# Minibinder mutations against threonine dehydrogenase

The target was threonine dehydrogenase from Pseudomonadota, possibly a single domain of it.

Target sequence: MKWRYSLRWKLPRTPCPGPHELVSEVVEAGQQAPESVMSRWVAGAGYAVCVDFLDERQVRRWSDERKAAVRRRNLERRVNRIAPLFADELIERELENRPDYFRGKSAW

Starting binder sequence: SLTVEEAFRILKEKEIDVHMIIDYDDDDGEFDITVTLTNKNGETTTFEFVIEEGPDDFDFEDPEDVDVKDPKSIIKFAQKIIVYAVAELQ

Backbone model:
């Protein structure tokens, strides 16, 4: 079963159209949509939050190649931020510890 | 490390709107995530994440705390991802 959330945090210069009713027909037919959580999380920040569900028939999963590229890029970015002097060794170790993950394979 | 409140303060100071798309499939247990940050001039920066069910690429304490059918849980998860995206802006 597939879900897509589309979440928007918008500043008040163009207010969100108000609370969106969250609709679970994409996930399960007949369930009541959850209530909106408009702005209460970011009241100090001034953001309005809109949450939308999208039809699961529109969900396109990423290819293994795209997943691999994203996972590699994020690993390199993280390691270079945290431990730049040891980055090459730490990246290599992570690639060896989880080789299928960094080839874009699903966890299961 | 940035808190959620600090991250949103930075976003507000820079006048950045956030759009996040989270695609999930319970067959593979993975989140395909796109974060688009848009400034006042319409210029965008995009971050992408692939997270297995649980936060291996993030410092999440408990991956089983994400309830994909609860919008409040999804929003909390999304806020942690936004913290990572804002840290990359720094």
């Amino acid at each position: 079963m597939k879900w897509r959330y589309s979440l928007r945090w918008k500043l008040p210069r163009t207010p969100c159209p108000g609370p969106h009713e969250l609709v679970s027909e994409v996930v399960e037919a007949g369930q009541q949509a959850p209530e909106s959580v408009m702005s209460r999380w970011v009241a100090g920040a001034g953001y309005a939050v809109c949450v939308d569900f999208l039809d699961e028939r529109q969900v396109r999963r990423w290819s293994d190649e795209r997943k691999a590229a994203v996972r590699r890029r994020n690993l390199e970015r993280r390691v270079n931020r945290i431990a730049p002097l040891f980055a090459d060794e730490l990246i290599e170790r992570e690639l060896e510890n989880r080789p299928d993950y960094f080839r874009g394979k699903s966890a299961w | 490390s940035l808190t959620v409140e600090e991250a949103f303060r930075i976003l507000k100071e820079k006048e950045i709107d956030v759009h996040m798309i989270i695609d999930y499939d319970d067959d593979d247990g993975e989140f395909d995530i796109t974060v688009t940050l848009t400034n006042k001039n319409g210029e965008t920066t995009t971050f992408e994440f692939v997270i297995e069910e649980g936060p291996d690429d993030f410092d999440f304490e408990d991956p089983e705390d994400v309830d994909v059918k609860d919008p409040k849980s999804i929003i909390k998860f999304a806020q942690k991802i936004i913290v990572y995206a804002v840290a990359e802006l720094q």

All structures and binding effects below were predicted by a model, and experiments might show something different.

## Trial 1: D32E+V50A

Predicted binding was improved by D32E+V50A relative to the starting design. On the binder's second strand, E32 kept the aspartate's salt bridge to target R61 and its hydrogen bond to the backbone of target W62, and the longer side chain also lay against R61.

On the third strand, V50 had rested against target W62, K67 and V70. A50 traded V70 for target R71, and its backbone formed hydrogen bonds with target R71 and Y101. The smaller side chain may have let the strand settle closer, although neither mutation was tested alone. Both were carried forward in the current lead.

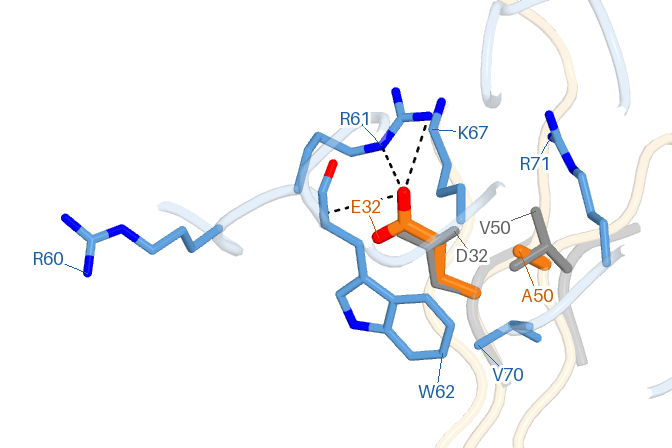
D32E+V50A, with old side chains in gray, new ones in orange, and target residues including R61, W62, K67 and R71 in blue. Here and below, any dashes link polar atoms that lie close in one sampled model; a bond that most other predictions lack is treated as absent in the text.

## Trial 2: I16T+E32K

I16T+E32K ranked far worse than the current lead and was dropped. The variant could not be placed reliably on the target, so its contacts were unknown. In the lead, the backbone of binder loop residue I16 hydrogen-bonded to target Y47, and binder E32 paired with target R61. A lysine there would plausibly turn attraction into repulsion, but the polar threonine at position 16 may also have contributed.

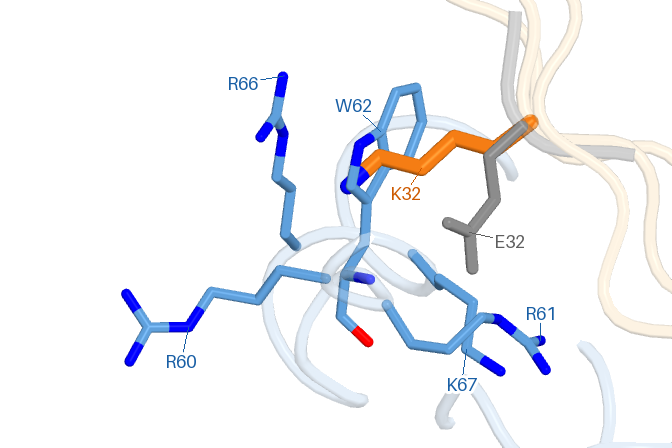
E32K, with the variant superimposed on the earlier design's pose, near target R61, W62, R66 and K67.

## Trial 3: F58P

The loop mutation F58P was predicted to be helpful. The binder's phenylalanine had only grazed target R78, whereas proline sat against target R98 and Y101. Next to it, binder D59 gained a hydrogen bond to target N74 and a salt bridge to R78, while binder A50 and D57 lost backbone hydrogen bonds to Y101 and R78, respectively. Proline restricts the backbone and may have favored a loop shape better suited to this surface. F58P joined the current lead.

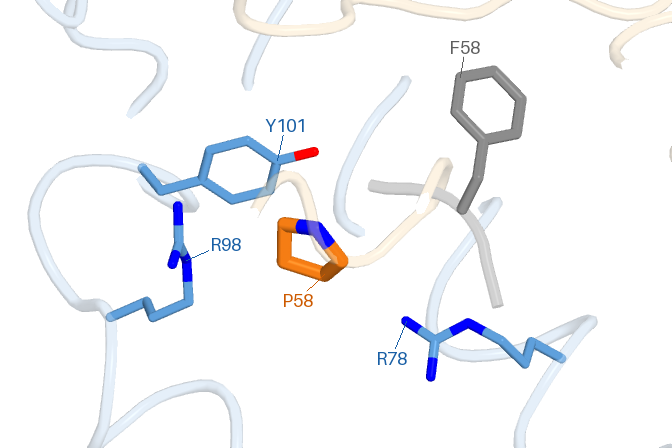
F58P, with the old binder superimposed on the new pose, near target R78, R98 and Y101.

## Trial 4: I16V

With I16V, predicted binding was essentially unchanged, and the mutation was not kept. This binder loop position hydrogen-bonded to target Y47 through its backbone both before and after, which probably explains why a slightly shorter side chain mattered little.

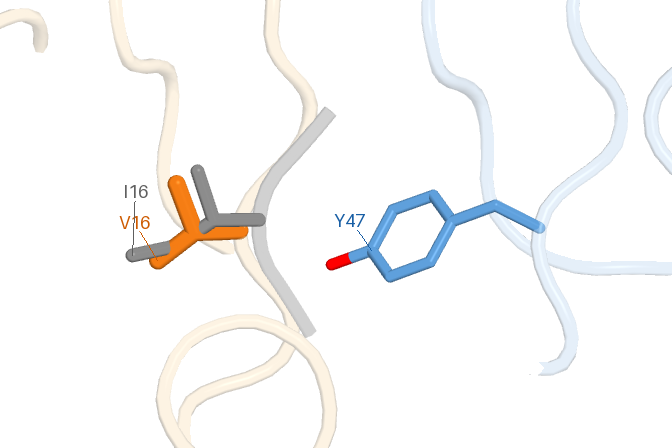
I16V beside target Y47.

## Trial 5: Q79N

Q79N, in the binder's second helix, ranked level with the current lead and was set aside. Glutamine had brushed target R40, and asparagine made similarly faint contact with target W9. Binder M20 also came to rest on W9, without evident benefit. Neither amide appeared to contribute much to the interface.

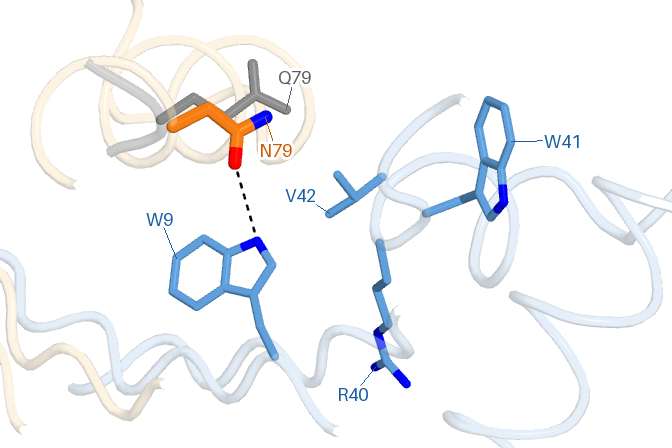
Q79N with target W9, R40, W41 and V42.

## Trial 6: I74M

I74M was expected neither to help nor to hurt. From the binder's second helix, both the branched isoleucine and the flexible methionine leaned on target Y5, suggesting that this contact accepted more than one hydrophobic shape. The lead kept I74.

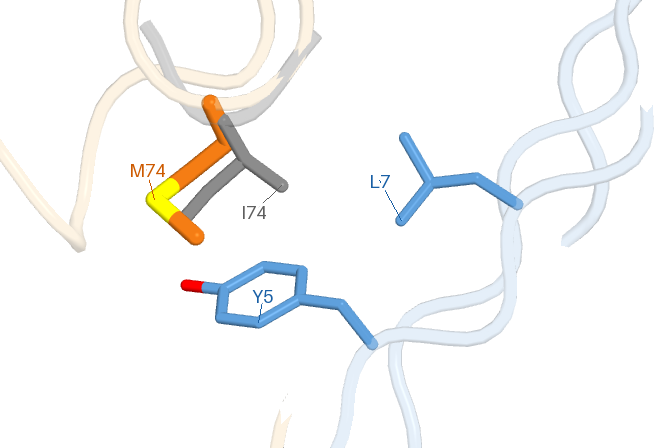
I74M next to target Y5 and L7.

## Trial 7: K12D

The charge reversal K12D was predicted to be harmless, but brought no gain and was not adopted. In the binder's first helix, lysine had lain against target A45 and hydrogen-bonded to its backbone. The aspartate instead used its own backbone to bond with target Y47. A positive charge seemed unnecessary here.

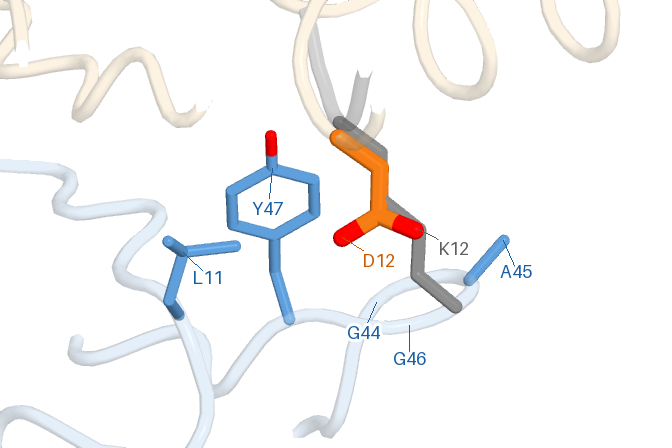
K12D near target L11, A45, G46 and Y47.

## Trial 8: L11Q+P58F

L11Q+P58F reduced predicted binding, so the current lead stood. In the first helix, binder L11 had made a backbone hydrogen bond to target Y47, whereas Q11 rested against the target's own L11. Nearby, binder F8 lost contact with target W9, and binder I16 and D17 lost hydrogen bonds to target Y47 and L11, respectively.

Restoring phenylalanine at binder position 58 exchanged the proline's contacts with target R98 and Y101 for a glancing one with target R78. This undid trial 3 and probably explained at least part of the decline. The effect of L11Q was not isolated.

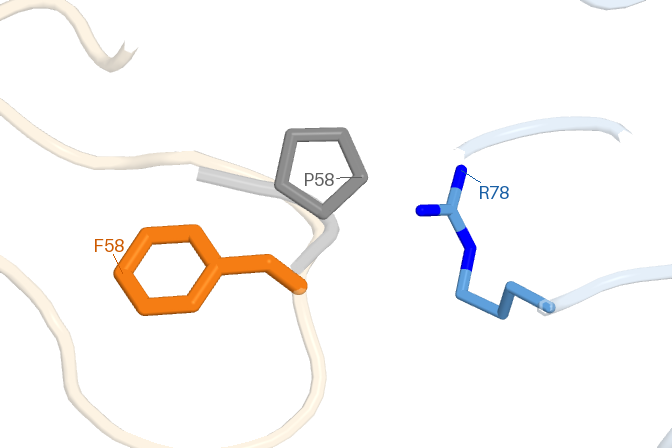
P58F, with the old binder superimposed on the new pose, beside target R78.

## Trial 9: E52N

E52N left predicted binding about where it was and was not retained. On the binder's third strand, glutamate had formed a salt bridge with target R98 and touched target Y101 and A107. The shorter, neutral asparagine only skimmed target R71, S106 and W108. The contacts did not explain why these losses cost so little.

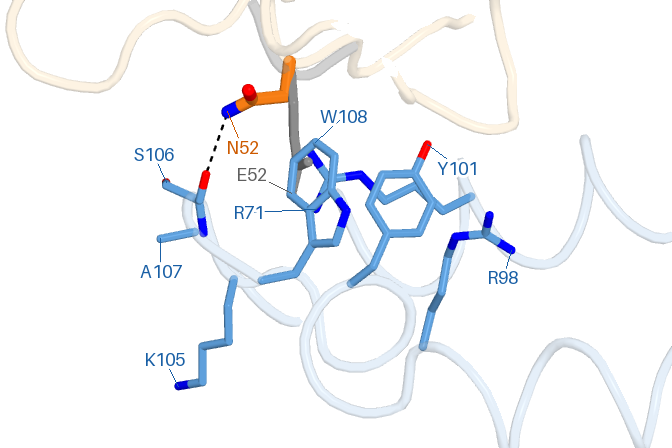
E52N among target R71, R98, Y101, S106, A107 and W108.

## Trial 10: E48R

E48R was predicted to be very harmful and was rejected. Binder E48, on the third strand, had formed salt bridges with target R66 and R73. Arginine preserved the packing against target W62 and V70 and the backbone hydrogen bond to target N74, but lost the salt bridges and brought a positive charge close to R66. Binder D59 also lost its hydrogen bond to N74. Since the packing survived, charge mismatch was the likeliest cause.

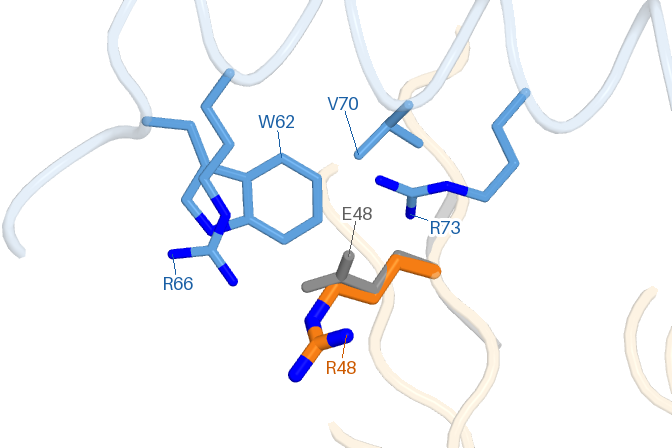
E48R with target W62, R66, V70 and R73.

## Trial 11: E15L

The loop mutation E15L ranked about the same as the current lead and was left out. Whether acidic or hydrophobic, this binder side chain scarcely reached target L11, so leucine probably had little surface to bury. A new contact between binder L11 and target Y47 brought no apparent advantage.

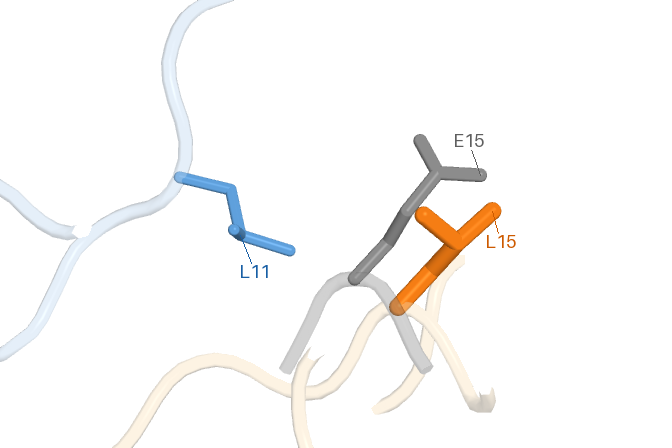
E15L near target L11.

## Trial 12: K12E

K12E had no appreciable effect on predicted binding, and the lead kept its lysine. The binder lost its hydrogen bond and packing with target A45, and glutamate made only marginal contact with target L11 and Y47. As in trial 7, the lysine's interactions appeared dispensable.

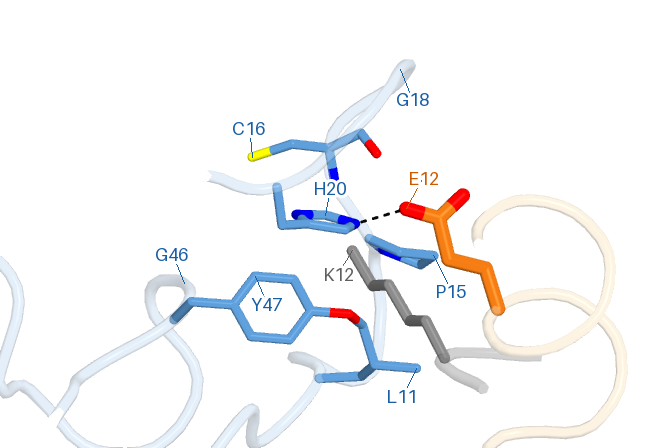
K12E with nearby target residues, including L11, G46 and Y47.

## Trial 13: K12E+F49Y

Predicted binding was also unchanged by K12E+F49Y, and neither mutation was carried forward. Binder E12 again gave up target A45, this time forming a backbone hydrogen bond to target Y47. On the third strand, binder F49 had sat against target N74, while tyrosine lightly brushed target W62, V70 and N74. Because K12E alone was neutral, the added hydroxyl seemed to be tolerated without offering anything useful.

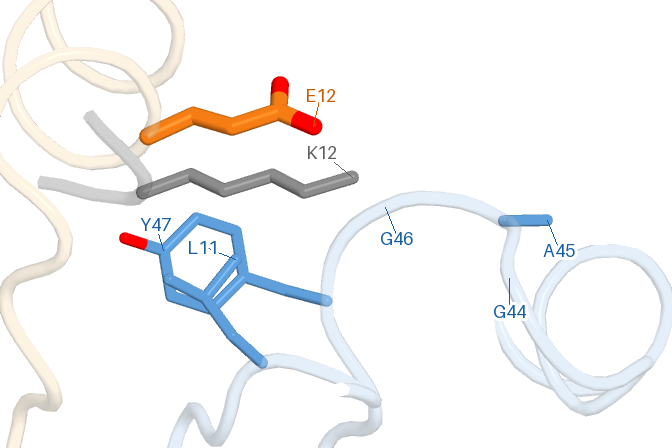
K12E beside target L11, G44, A45, G46 and Y47.

## Trial 14: I22L+D59T

I22L+D59T ranked better, and the variant became the current lead. On the binder's first strand, L22 kept the backbone pairing with target Y5 but shifted its side-chain contact from target L7 to Y5, while binder M20 took up contact with L7. In the loop, binder T59 gave up the aspartate's hydrogen bond to target N74 and salt bridge to target R78, and only grazed R78 and Y101.

The hydrophobic side chains may have fitted together better, or threonine may have suited the loop's shape. The contacts did not settle which mutation mattered.

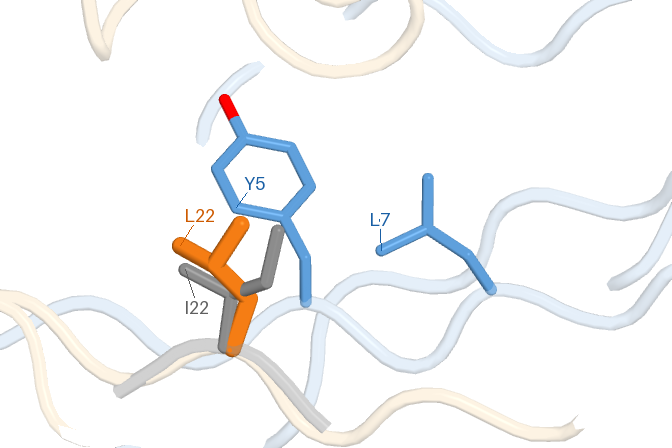
I22L against target Y5 and L7.

## Trial 15: K12L+D57N

K12L+D57N was expected to hurt binding and was discarded. Binder L12 retained the backbone hydrogen bond to target Y47 that K12 made in the current lead, and added packing against that tyrosine. Binder loop residue D57 had lain against target Y101 and hydrogen-bonded to it, whereas N57 found no stable partner.

Asparagine is a weaker hydrogen-bond acceptor than aspartate, and position 12 had tolerated other changes, so D57N was the more plausible cause. However, leucine was never tested alone at position 12.

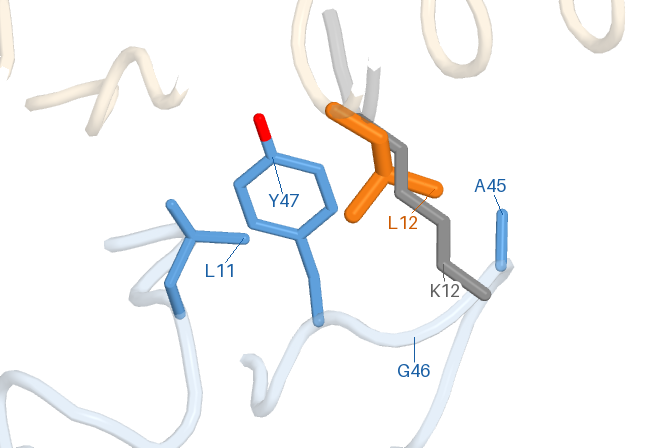
K12L near target L11, A45, G46 and Y47.

## Trial 16: L22V

L22V was predicted to be neutral, and the lead kept leucine. Binder V22 maintained the backbone pairing with target Y5 and, like the original isoleucine, leaned on target L7, while binder M20 moved from L7 to target W9. That this cost nothing evident suggested that leucine's particular packing was not essential, and might not explain trial 14.

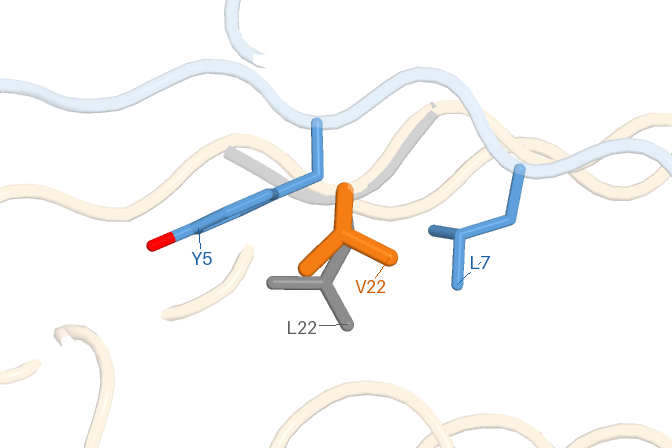
L22V beside target Y5 and L7.

## The final design and what the target wants

The best design was the lead from trial 14, carrying I22L+D32E+V50A+F58P+D59T. It ranked far better than the start, and its interface was predicted with confidence.

Final binder sequence: SLTVEEAFRILKEKEIDVHMILDYDDDDGEFEITVTLTNKNGETTTFEFAIEEGPDDPTFEDPEDVDVKDPKSIIKFAQKIIVYAVAELQ

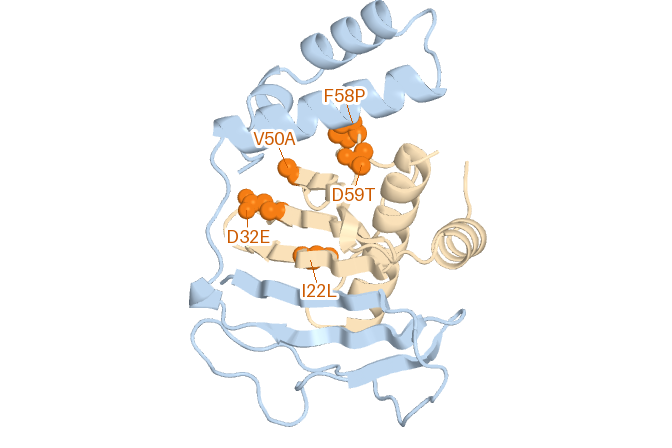
The whole final complex, with the target in pale blue, the binder in pale orange, and side chains that differ from the start as orange spheres.

The predictions favored a binder that paired a strand with the target's own. Binder V18, M20, L22 and Y24 made backbone hydrogen bonds to target W9, L7, Y5 and W3, and hydrophobic binder residues F8, I74, A78 and I82 covered that strand's side chains. Much of this core went untested, but leucine or valine served at position 22, and isoleucine or methionine at 74.

They also favored acidic side chains facing the basic surface around target W62. Binder E48 paired with target R66 and R73, E30 with target K67 and R71, and D25, D28 and E32 with target R61. Glutamate at binder position 32 together with a small alanine at 50 was preferred, as were proline at 58, against target R98 and Y101, and the combination of L22 and T59.

The clearest thing to avoid was a positive charge at binder position 48. Lysine at 32, asparagine at 57 and the polar replacements L11Q and I16T were also suspect, though each was seen only alongside another mutation. Not every salt bridge mattered, as E52N showed, and the single mutations tried at binder positions 12, 15 and 79 made little predicted difference.